Nanobody design against a GntR family regulator from Parasphaerochaeta coccoides

Target sequence: MLRIFYKKDERQLYTSSGKKNLLTVNSLTNQTYDLIKEDILTGRICWNERLDIPQLSERFGVSRSPIIKAIEKLEHENLVVIIPNKGSFVVCPTEKDINEAYEIRVMVEETNCELAFQKNREKLIKELDDIEQEKKRNREKGWNYDYMLYYDRLFHNAIASCADNQQLYKIYTSVRCQTDLFMSKSSITRNESIPIEYSHDTILENLKKEDLSSVLRLMRVHLRQNFNDSILALNKYLAKTKDM

Starting nanobody (VHH): QVQLQESGGGLVQAGGSLRLSCAASERISSRYVMGWFRQGPGKEREFAAAINLSDGSTYYADSVKGRFTISRDNDKNTVYLQMNSLKPDDTAVYYCAARRSAGDGYGRFEPIFAYWGQGTQVTVSS

Co-folded model of the target and the binder:
């Protein structure tokens, strides 16, 4: 009767009566994963920084189990490296890693632009216009890296969504996480420069003119600037760690 | 343009319960995060709870975890905050807020919430 499905430490077996315990653990794991991931992608936990499980457990108010599971998910996404007997660390990219990720991102984002323009042009233009108007209002109230990252994600995610291809969206999402990690250098230089998003409004203007060729060229320029910023951040990071 | 309206606030004794509702003026897409923030007397506004409408993930401040539950209705135009085991320190104006999800759902960063309700007062007497 109870023996098949009540073993509380064997989570996969309790979906009927113990369903809320499994869902509770999974919900905590997903919450913990989201929190750690955002700290990594915004640079609050920096390249090569060790993930301190006791500190995270205290900070998030959860036991070690959901944290360990969250770290395993992050490792599968190439955001964390798990070194046996040493710990878990935020990935630090090489120049080659940055080069390769941006080569993919350019190809994917150009394809996203083309498909969104073909399939959902009017919806795309309206959504991007709404995003840019909101961004302008919030920029006048104050601007920091978290605002920049949020609105950059909204802009590019809208294009990827309007491309209406779930497989391409998965590829876009994967490479976006990697390039966000590479852009996270702002935690090192956050107060020295706040990244100014370039060309989103110009891309939108050319979408409104139905000039896809200019849209693609402007997207490439935009992504090249992000690439250059990531390389600069890596070089500054390497210089600082050599001096330490 | 999304407009948000809170309801369900009031006076309650310590240990009691209240359920807040937040209705949206138009259909909120599954790409939104809906949240509750609160501002106590003489304090800054702080995060209480959020729900990502795309996957149902929920987030809670430590001060309310285990006592508050955020949920949504099946029609997706209303979210609820069930507040149990209320304490005098829970006395605050409670604000409903919404933002678009950027795909990485840490929903606690108040300044990126673009849409806000007018607030509803919750007073917990000792």
């Amino acid at each position: 009767m109870l023996r098949i499905f009540y073993k509380k430490d064997e989570r996969q077996l309790y979906t009927s009566s113990g369903k809320k315990n499994l869902l509770t653990v999974n919900s905590l794991t997903n919450q913990t994963y989201d929190l750690i991931k955002e700290d990594i992608l915004t640079g609050r936990i920096c390249w090569n920084e060790r993930l301190d499980i006791p500190q995270l457990s205290e900070r998030f108010g959860v036991s070690r189990s959901p944290i360990i599971k969250a770290i395993e998910k992050l490792e599968h996404e190439n955001l964390v490296v798990i070194i046996p007997n040493k710990g878990s660390f935020v990935v630090c990219p090489t120049e080659k890693d940055i080069n390769e990720a941006y080569e993919i991102r350019v190809m994917v984002e150009e394809t996203n632009c083309e498909l969104a323009f073909q399939k959902n042009r009017e919806k795309l233009i309206k959504e991007l216009d709404d995003i840019e108007q909101e961004k302008k209002r919030n920029r006048e109230k104050g601007w920091n890296y978290d605002y920049m990252l949020y609105y950059d994600r909204l802009f590019h995610n809208a294009i990827a969504s309007c491309a209406d291809n779930q497989q391409l969206y998965k590829i876009y999402t994967s490479v976006r996480c990697q390039t966000d990690l590479f852009m996270s250098k702002s935690s090192i230089t956050r107060n020295e420069s706040i990244p100014i998003e370039y060309s989103h409004d110009t891309i939108l203007e050319n979408l409104k003119k139905e000039d896809l060729s200019s849209v693609l060229r402007l997207m490439r320029v935009h992504l090249r600037q992000n690439f250059n910023d990531s390389i600069l951040a890596l070089n500054k990071y390497l210089a600082k760690t050599k001096d330490m | 343009q999304v407009q948000l309206q809170e309801s369900g606030g009031g006076l309650v004794q310590a240990g009691g319960s209240l359920r807040l509702s937040c209705a949206a003026s138009e259909r909120i897409s599954s790409r939104y995060v809906m949240g509750w923030f609160r501002q106590g007397p003489g304090k800054e506004r702080e995060f209480a709870a959020a729900i990502n409408l795309s996957d149902g993930s929920t987030y809670y401040a430590d001060s309310v975890k285990g006592r508050f539950t955020i949920s949504r209705d099946n029609d997706k135009n209303t979210v609820y905050l069930q507040m149990n085991s209320l304490k005098p320190d829970d006395t605050a104006v409670y604000y409903c807020a919404a933002r678009r999800s950027a795909g990485d759902g840490y929903g606690r960063f108040e300044p990126i919430f673009a849409y806000w309700g007018q607030g509803t007062q919750v007073t917990v007497s000792s």

The target is a GntR family transcriptional regulator, and the site on it is mostly helical. One part includes target residues Q31, D34, E38, L41 and T42, with R44 in a loop. Another runs from D146 to N157 and is rich in tyrosine and leucine, with the acidic E127 and E134 nearby. The starting nanobody meets this surface mainly through CDR3, with help from its R31 in CDR1 and Y59 in CDR2.

Every structure and binding effect described here is a computational prediction, not a measurement. Residues are numbered sequentially along each chain, not by an antibody scheme. All substitutions are in the nanobody, and each trial is built on and compared with the working design, the best one up to that point.

Trial 1. I112F changes a CDR3 isoleucine that rests against target Y150. Predicted binding is improved, and the substitution enters the working design. The phenylalanine touches target D146 and Y147 as well as Y150. The nanobody settles a little differently: its F109 leaves D146 and Y147, its R100 reaches target I131, and its Y106 hydrogen bonds to target R44. The likely benefit is that a nonpolar side chain now covers more of the target's tyrosine patch.

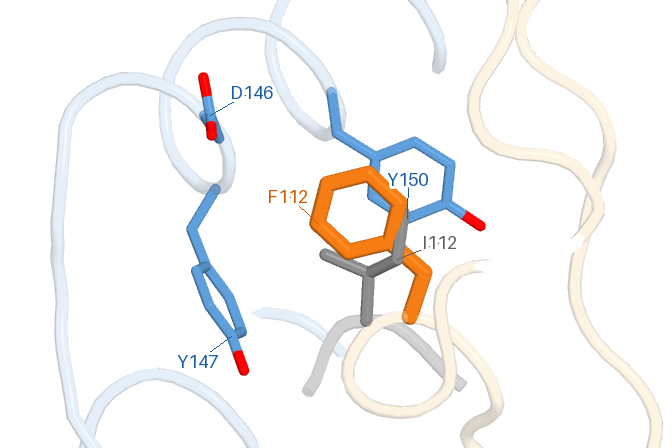
I112F beside target D146, Y147 and Y150, with the old side chain in gray, the new one in orange and target residues in blue. In every panel, a dashed line is a polar contact in that particular model; the text follows the consensus of the predictions, so the two can differ.

Trial 2. F112K puts a lysine in place of the ring lying across target D146, Y147 and Y150. Computed binding goes down, so F112 stays. The lysine keeps only Y150 and makes no salt bridge with D146. As the binder moves, its Y106 loses target E38 and R44, and its D104 comes close to the like charge of E38. A flexible, charged side chain is probably a poor cover for tyrosine rings.

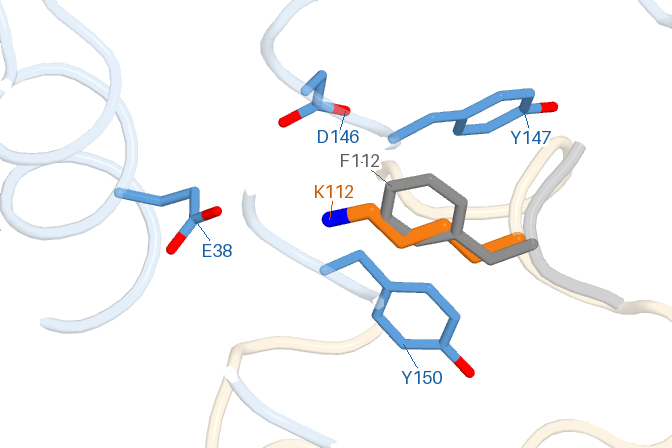
F112K, shown with target E38, D146, Y147 and Y150.

Trial 3. A102Y enlarges a CDR3 alanine that sits among target Y150, R153 and L154 and hydrogen bonds to N157 through its backbone. The modelled interaction gets weaker, and the alanine is kept. The tyrosine touches R153, L154 and N157, but the Y150 contact and the hydrogen bond are gone, and the nanobody binds in a different orientation. The ring seems too large for the space the alanine occupies.

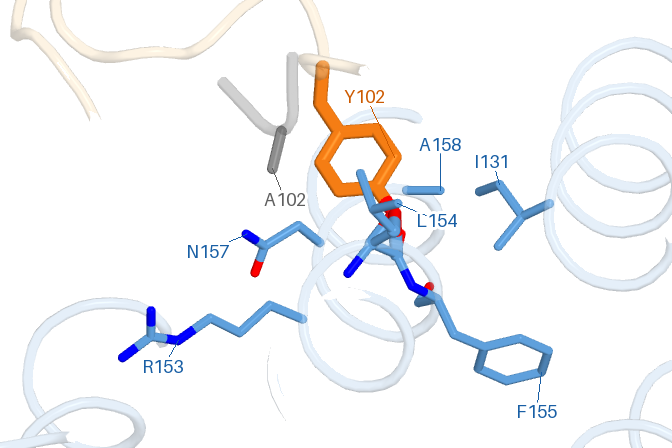
A102Y with target I131, R153, L154, F155, N157 and A158, the old binder laid onto the new pose.

Trial 4. Y115I replaces a tyrosine at the end of CDR3 that hydrogen bonds to target E134. Predicted binding is essentially unchanged, and the working design retains Y115. The isoleucine has no lasting contact with the target. The lost hydrogen bond apparently contributes little, as is common where water can take a partner's place.

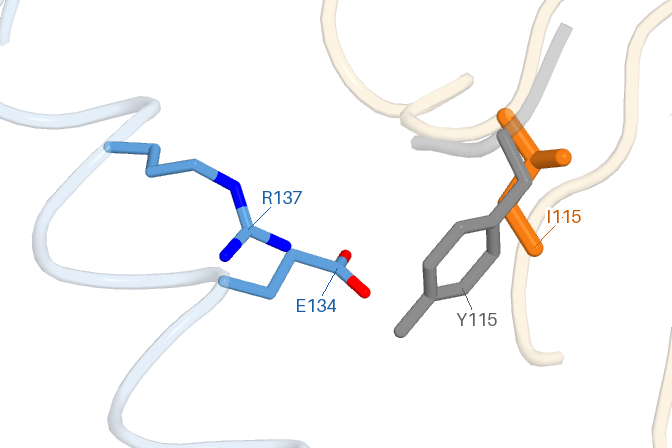
Y115I near target E134 and R137.

Trial 5. F109Y and P111Q are made together in CDR3. Binder F109 no longer has a consistent target contact, while P111 leans on target Y147. The predicted effect is positive, and both are carried forward. Q111 stays against Y147 and adds a hydrogen bond to it involving the backbone, while Y109 remains clear of the target. In a somewhat adjusted pose, binder Y106 gains target Y150 and loses its bond to R44. The new hydrogen bond or a loop freed from proline's constraint could explain the gain, but neither substitution is tested alone.

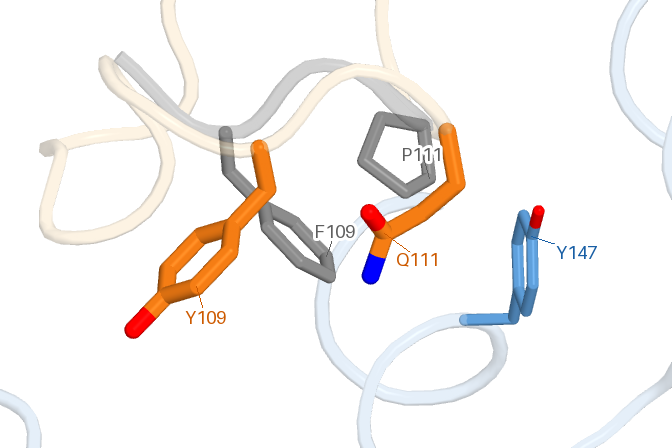
P111Q and F109Y, shown with target Y147.

Trial 6. Y59S, G103K, F112Y and Y115F span CDR2 and CDR3. Binder Y59 hydrogen bonds to target D34, G103 has no regular partner, F112 covers target D146, Y147 and Y150, and Y115 only grazes target E134. Predicted binding is sharply reduced, and the set is dropped. The variant cannot be placed reliably on the target, so there are no new contacts to read. Losing the D34 bond or crowding the loop with a lysine may contribute, but the four effects cannot be separated.

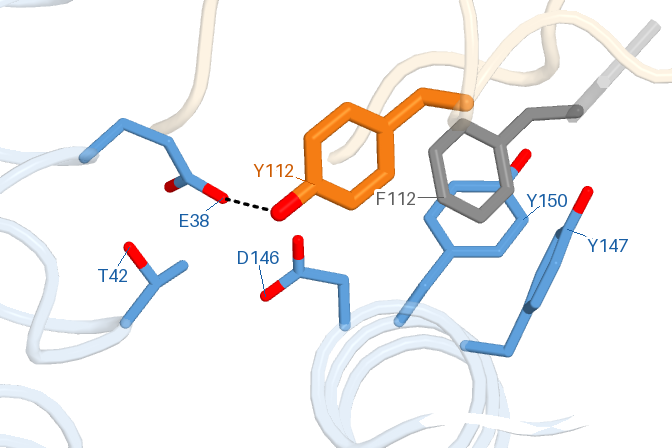
F112Y, shown with target E38, T42, D146, Y147 and Y150.

Trial 7. A102K and Y115S alter the alanine nestled against target Y150, R153 and L154 and the tyrosine that brushes target E134. Computed binding falls steeply, and neither is adopted. No dependable binding mode emerges. The lysine is the likelier cause, since it brings bulk and positive charge next to target R153, and position 115 has already given up its tyrosine without cost. That remains an inference, as serine is not tried there alone.

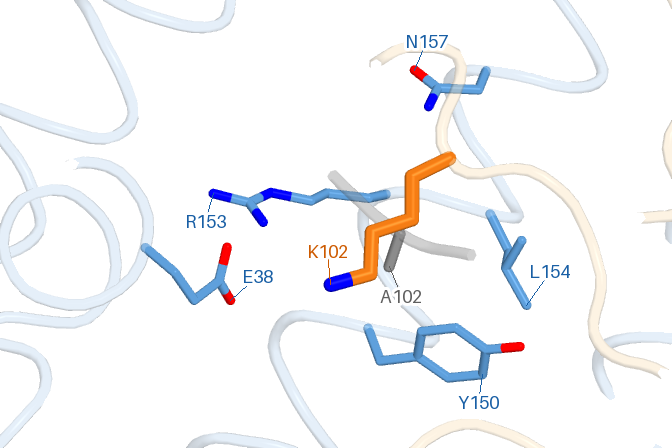
A102K, shown with target E38, Y150, R153, L154 and N157.

Trial 8. A102V and F112L change two binder residues that share target Y150, with the alanine also touching R153 and L154, and the phenylalanine D146 and Y147. The modelled interaction is weaker, leaving the working design as it was. V102 keeps the alanine's neighbors, while L112 holds Y147 and Y150 but not D146. The binder is displaced enough that its R100 loses a salt bridge to target E127 and its Y106 leaves Y150. The branched valine may push the loop outward, though this pair alone cannot assign the loss.

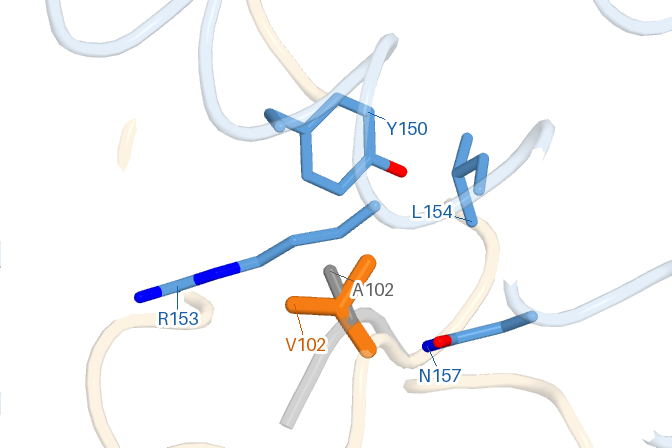
A102V among target Y150, R153, L154 and N157.

Trial 9. T58S trims a CDR2 threonine at the edge of target Q31, and F112P replaces the ring over target D146, Y147 and Y150. The predicted effect is negative, and both are set aside. S58 is as marginal as the threonine, and P112 touches Y147, Y150 and Y151. The interface rearranges: binder Y106 gains target L41 and R153, and binder R108 pairs with target E38, but binder R100 loses target E127 and binder Q111 no longer lies against Y147. These mixed changes do not clearly explain the result, although proline may distort the loop.

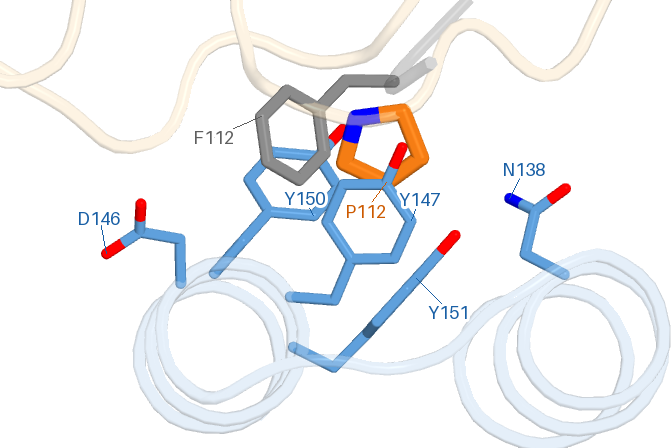
F112P, shown with target N138, D146, Y147, Y150 and Y151.

Trial 10. R31F, S57G, S101A and Y106K reach all three CDRs. Binder R31 forms a salt bridge with target E127, S57 has no stable contact, S101 skims target L154, and Y106 lies against target D146 and Y150. Computed binding goes down by a wide margin, and the working design stands. The model finds no convincing placement for this variant. Removing a salt bridge and an aromatic contact at once is a plausible cause, but no single substitution can be blamed.

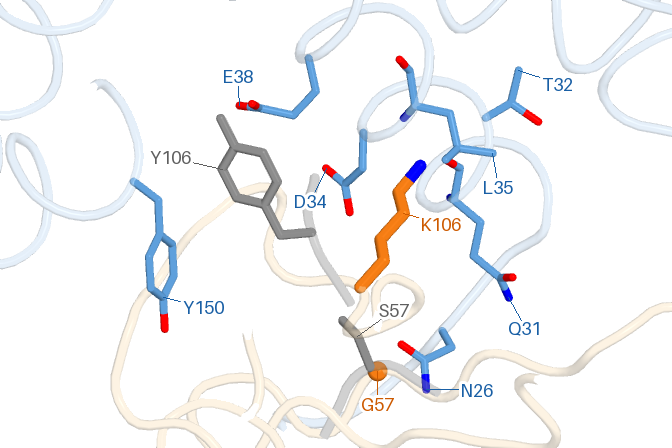
Y106K and S57G with target N26, Q31, T32, D34, L35, E38 and Y150, the variant laid onto the earlier design's pose.

Trial 11. D104G, G105L, Y106F and G107I rewrite the middle of CDR3. Binder D104 and G105 make only glancing contact with target E38, Y106 touches target D146 and Y150, and G107 has no consistent partner. The modelled interaction gets stronger, and all four join the working design. L105 fits against target E38, L41, L149 and R153. F106 contacts target E38, T42, D146, L149 and Y150, with a backbone hydrogen bond to E38. G104 just brushes target D34, and I107 stays off the surface. Binder Y109 now hydrogen bonds to target E38 and R44, and the backbone of binder A102 to target R153. The gain probably comes from filling the nonpolar area around L41 and L149, perhaps helped by removing an acid near E38, but the credit belongs to the group.

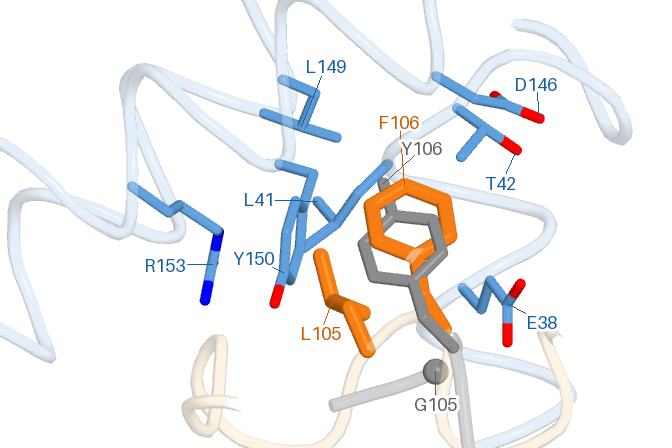
Y106F and G105L, shown with target E38, L41, T42, D146, L149, Y150 and R153.

Trial 12. R99E, R100F, Y109F and F112L all fall in CDR3. Binder R99 rests on target Y150. Binder R100 forms salt bridges with target E127 and E134, lies along I131 and L154, and hydrogen bonds to Y150 through its backbone. Binder Y109 bonds to target E38 and R44, and F112 covers target D146, Y147 and Y150. Predicted binding is greatly reduced, and none is kept. The complex has no trustworthy structure. Replacing two arginines with an acid and a ring probably suits this acidic surface badly, and F109 lacks the tyrosine's hydrogen-bonding hydroxyl, though the individual costs are unknown.

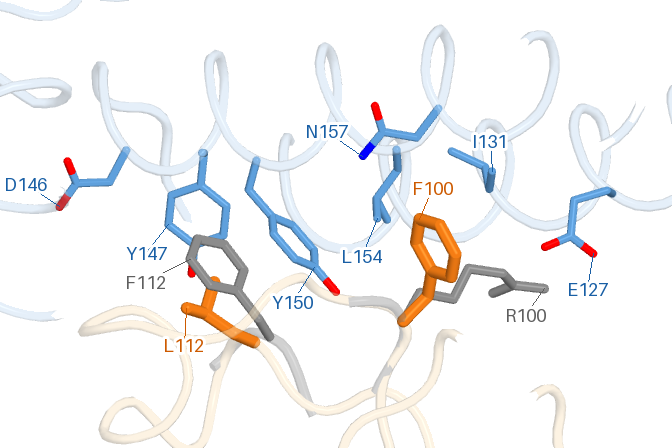
R100F and F112L with target E127, I131, D146, Y147, Y150, L154 and N157, the variant laid onto the earlier design's pose.

Trial 13. F112L, now on its own, replaces the ring contacting target D146, Y147 and Y150. Computed binding holds about level, and F112 remains in the working design. The leucine keeps Y147 and Y150 and trades D146 for Y151. Binder Y109 moves its packing from target E38 to Y147, and binder Q111 gains a hydrogen bond to Y147. The position seems to need nonpolar coverage of the tyrosines more than an aromatic ring. This points toward the other substitutions in trials 8 and 12, although trial 8 uses an earlier working design.

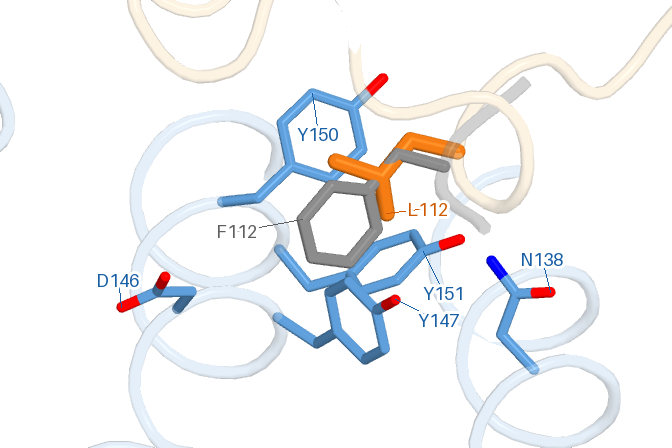
F112L, shown with target N138, D146, Y147, Y150 and Y151.

Trial 14. G103A adds a methyl group to a CDR3 glycine that lightly touches target R153 and N157. The predicted effect is negative, so the glycine stays. The alanine only grazes R153. Binder A114 comes against target E134, while binder R100 loses its salt bridge to that residue. The loop may need glycine's backbone freedom here to keep R100 in position.

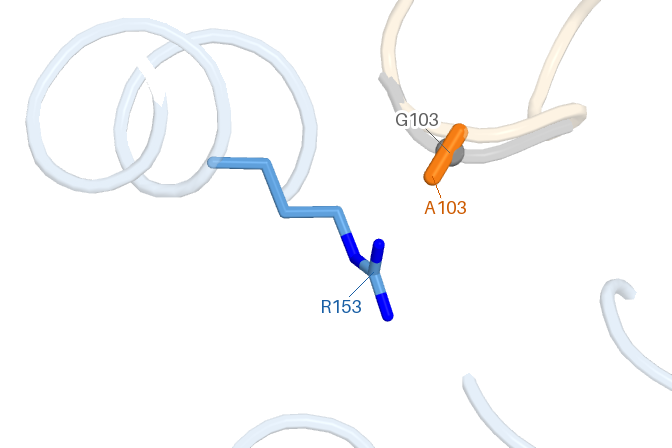
G103A beside target R153.

Trial 15. L105F enlarges the leucine set among target E38, L41, L149 and R153. The modelled interaction gets weaker, and L105 is retained. The phenylalanine keeps those neighbors and adds target K37, but binder Y109 no longer lies against E38. The contacts explain little, and the flat ring may simply fit less well than leucine.

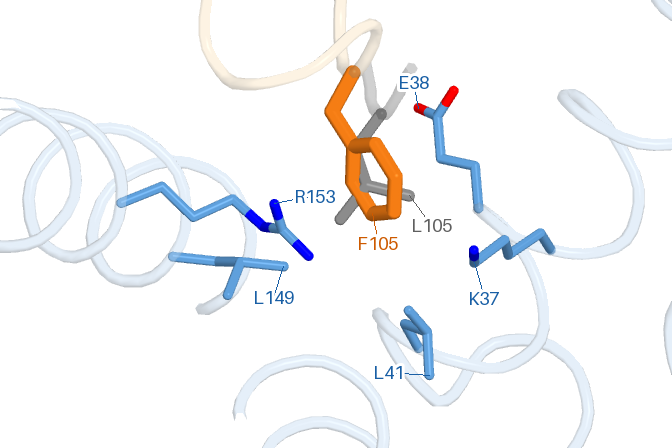
L105F, shown with target K37, E38, L41, L149 and R153.

The best design overall comes from trial 11 and carries D104G, G105L, Y106F, G107I, F109Y, P111Q and I112F. Its predicted binding is far better than that of the starting nanobody, and its interface is modelled with confidence.

Final nanobody: QVQLQESGGGLVQAGGSLRLSCAASERISSRYVMGWFRQGPGKEREFAAAINLSDGSTYYADSVKGRFTISRDNDKNTVYLQMNSLKPDDTAVYYCAARRSAGGLFIRYEQFFAYWGQGTQVTVSS

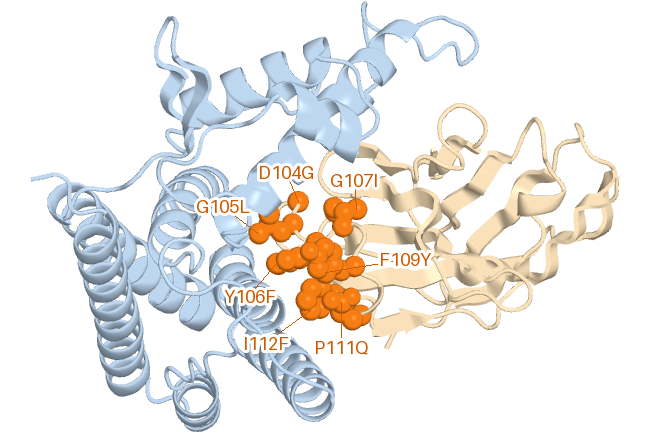
The whole final complex, with the target in pale blue, the binder in pale orange and side chains that differ from the start as orange spheres.

Against this target, the predictions favor a CDR3 that covers two neighboring nonpolar areas. Target Y147 and Y150 are best met by phenylalanine or leucine at binder position 112, with Q111 alongside. The area around target L41 and L149 takes leucine at binder position 105 and phenylalanine at 106. Between the contact points, the predictions favor small binder residues: alanine at 102, against target Y150 and R153, and glycine at 103.

Polar contacts surround this core. In the best model, binder R100 pairs with target E127 and E134, binder R31 with E127, binder Y59 with target D34, and binder Y109 with target E38 and R44. These look worth keeping, although they are removed only in combination with other changes. Binder position 115 appears to matter little.

The predictions disfavor tyrosine and probably any larger residue at binder position 102, even a methyl at 103, phenylalanine at 105, and lysine or probably proline at 112. They also argue against stripping several established contacts at once, especially the arginines facing the target's glutamates.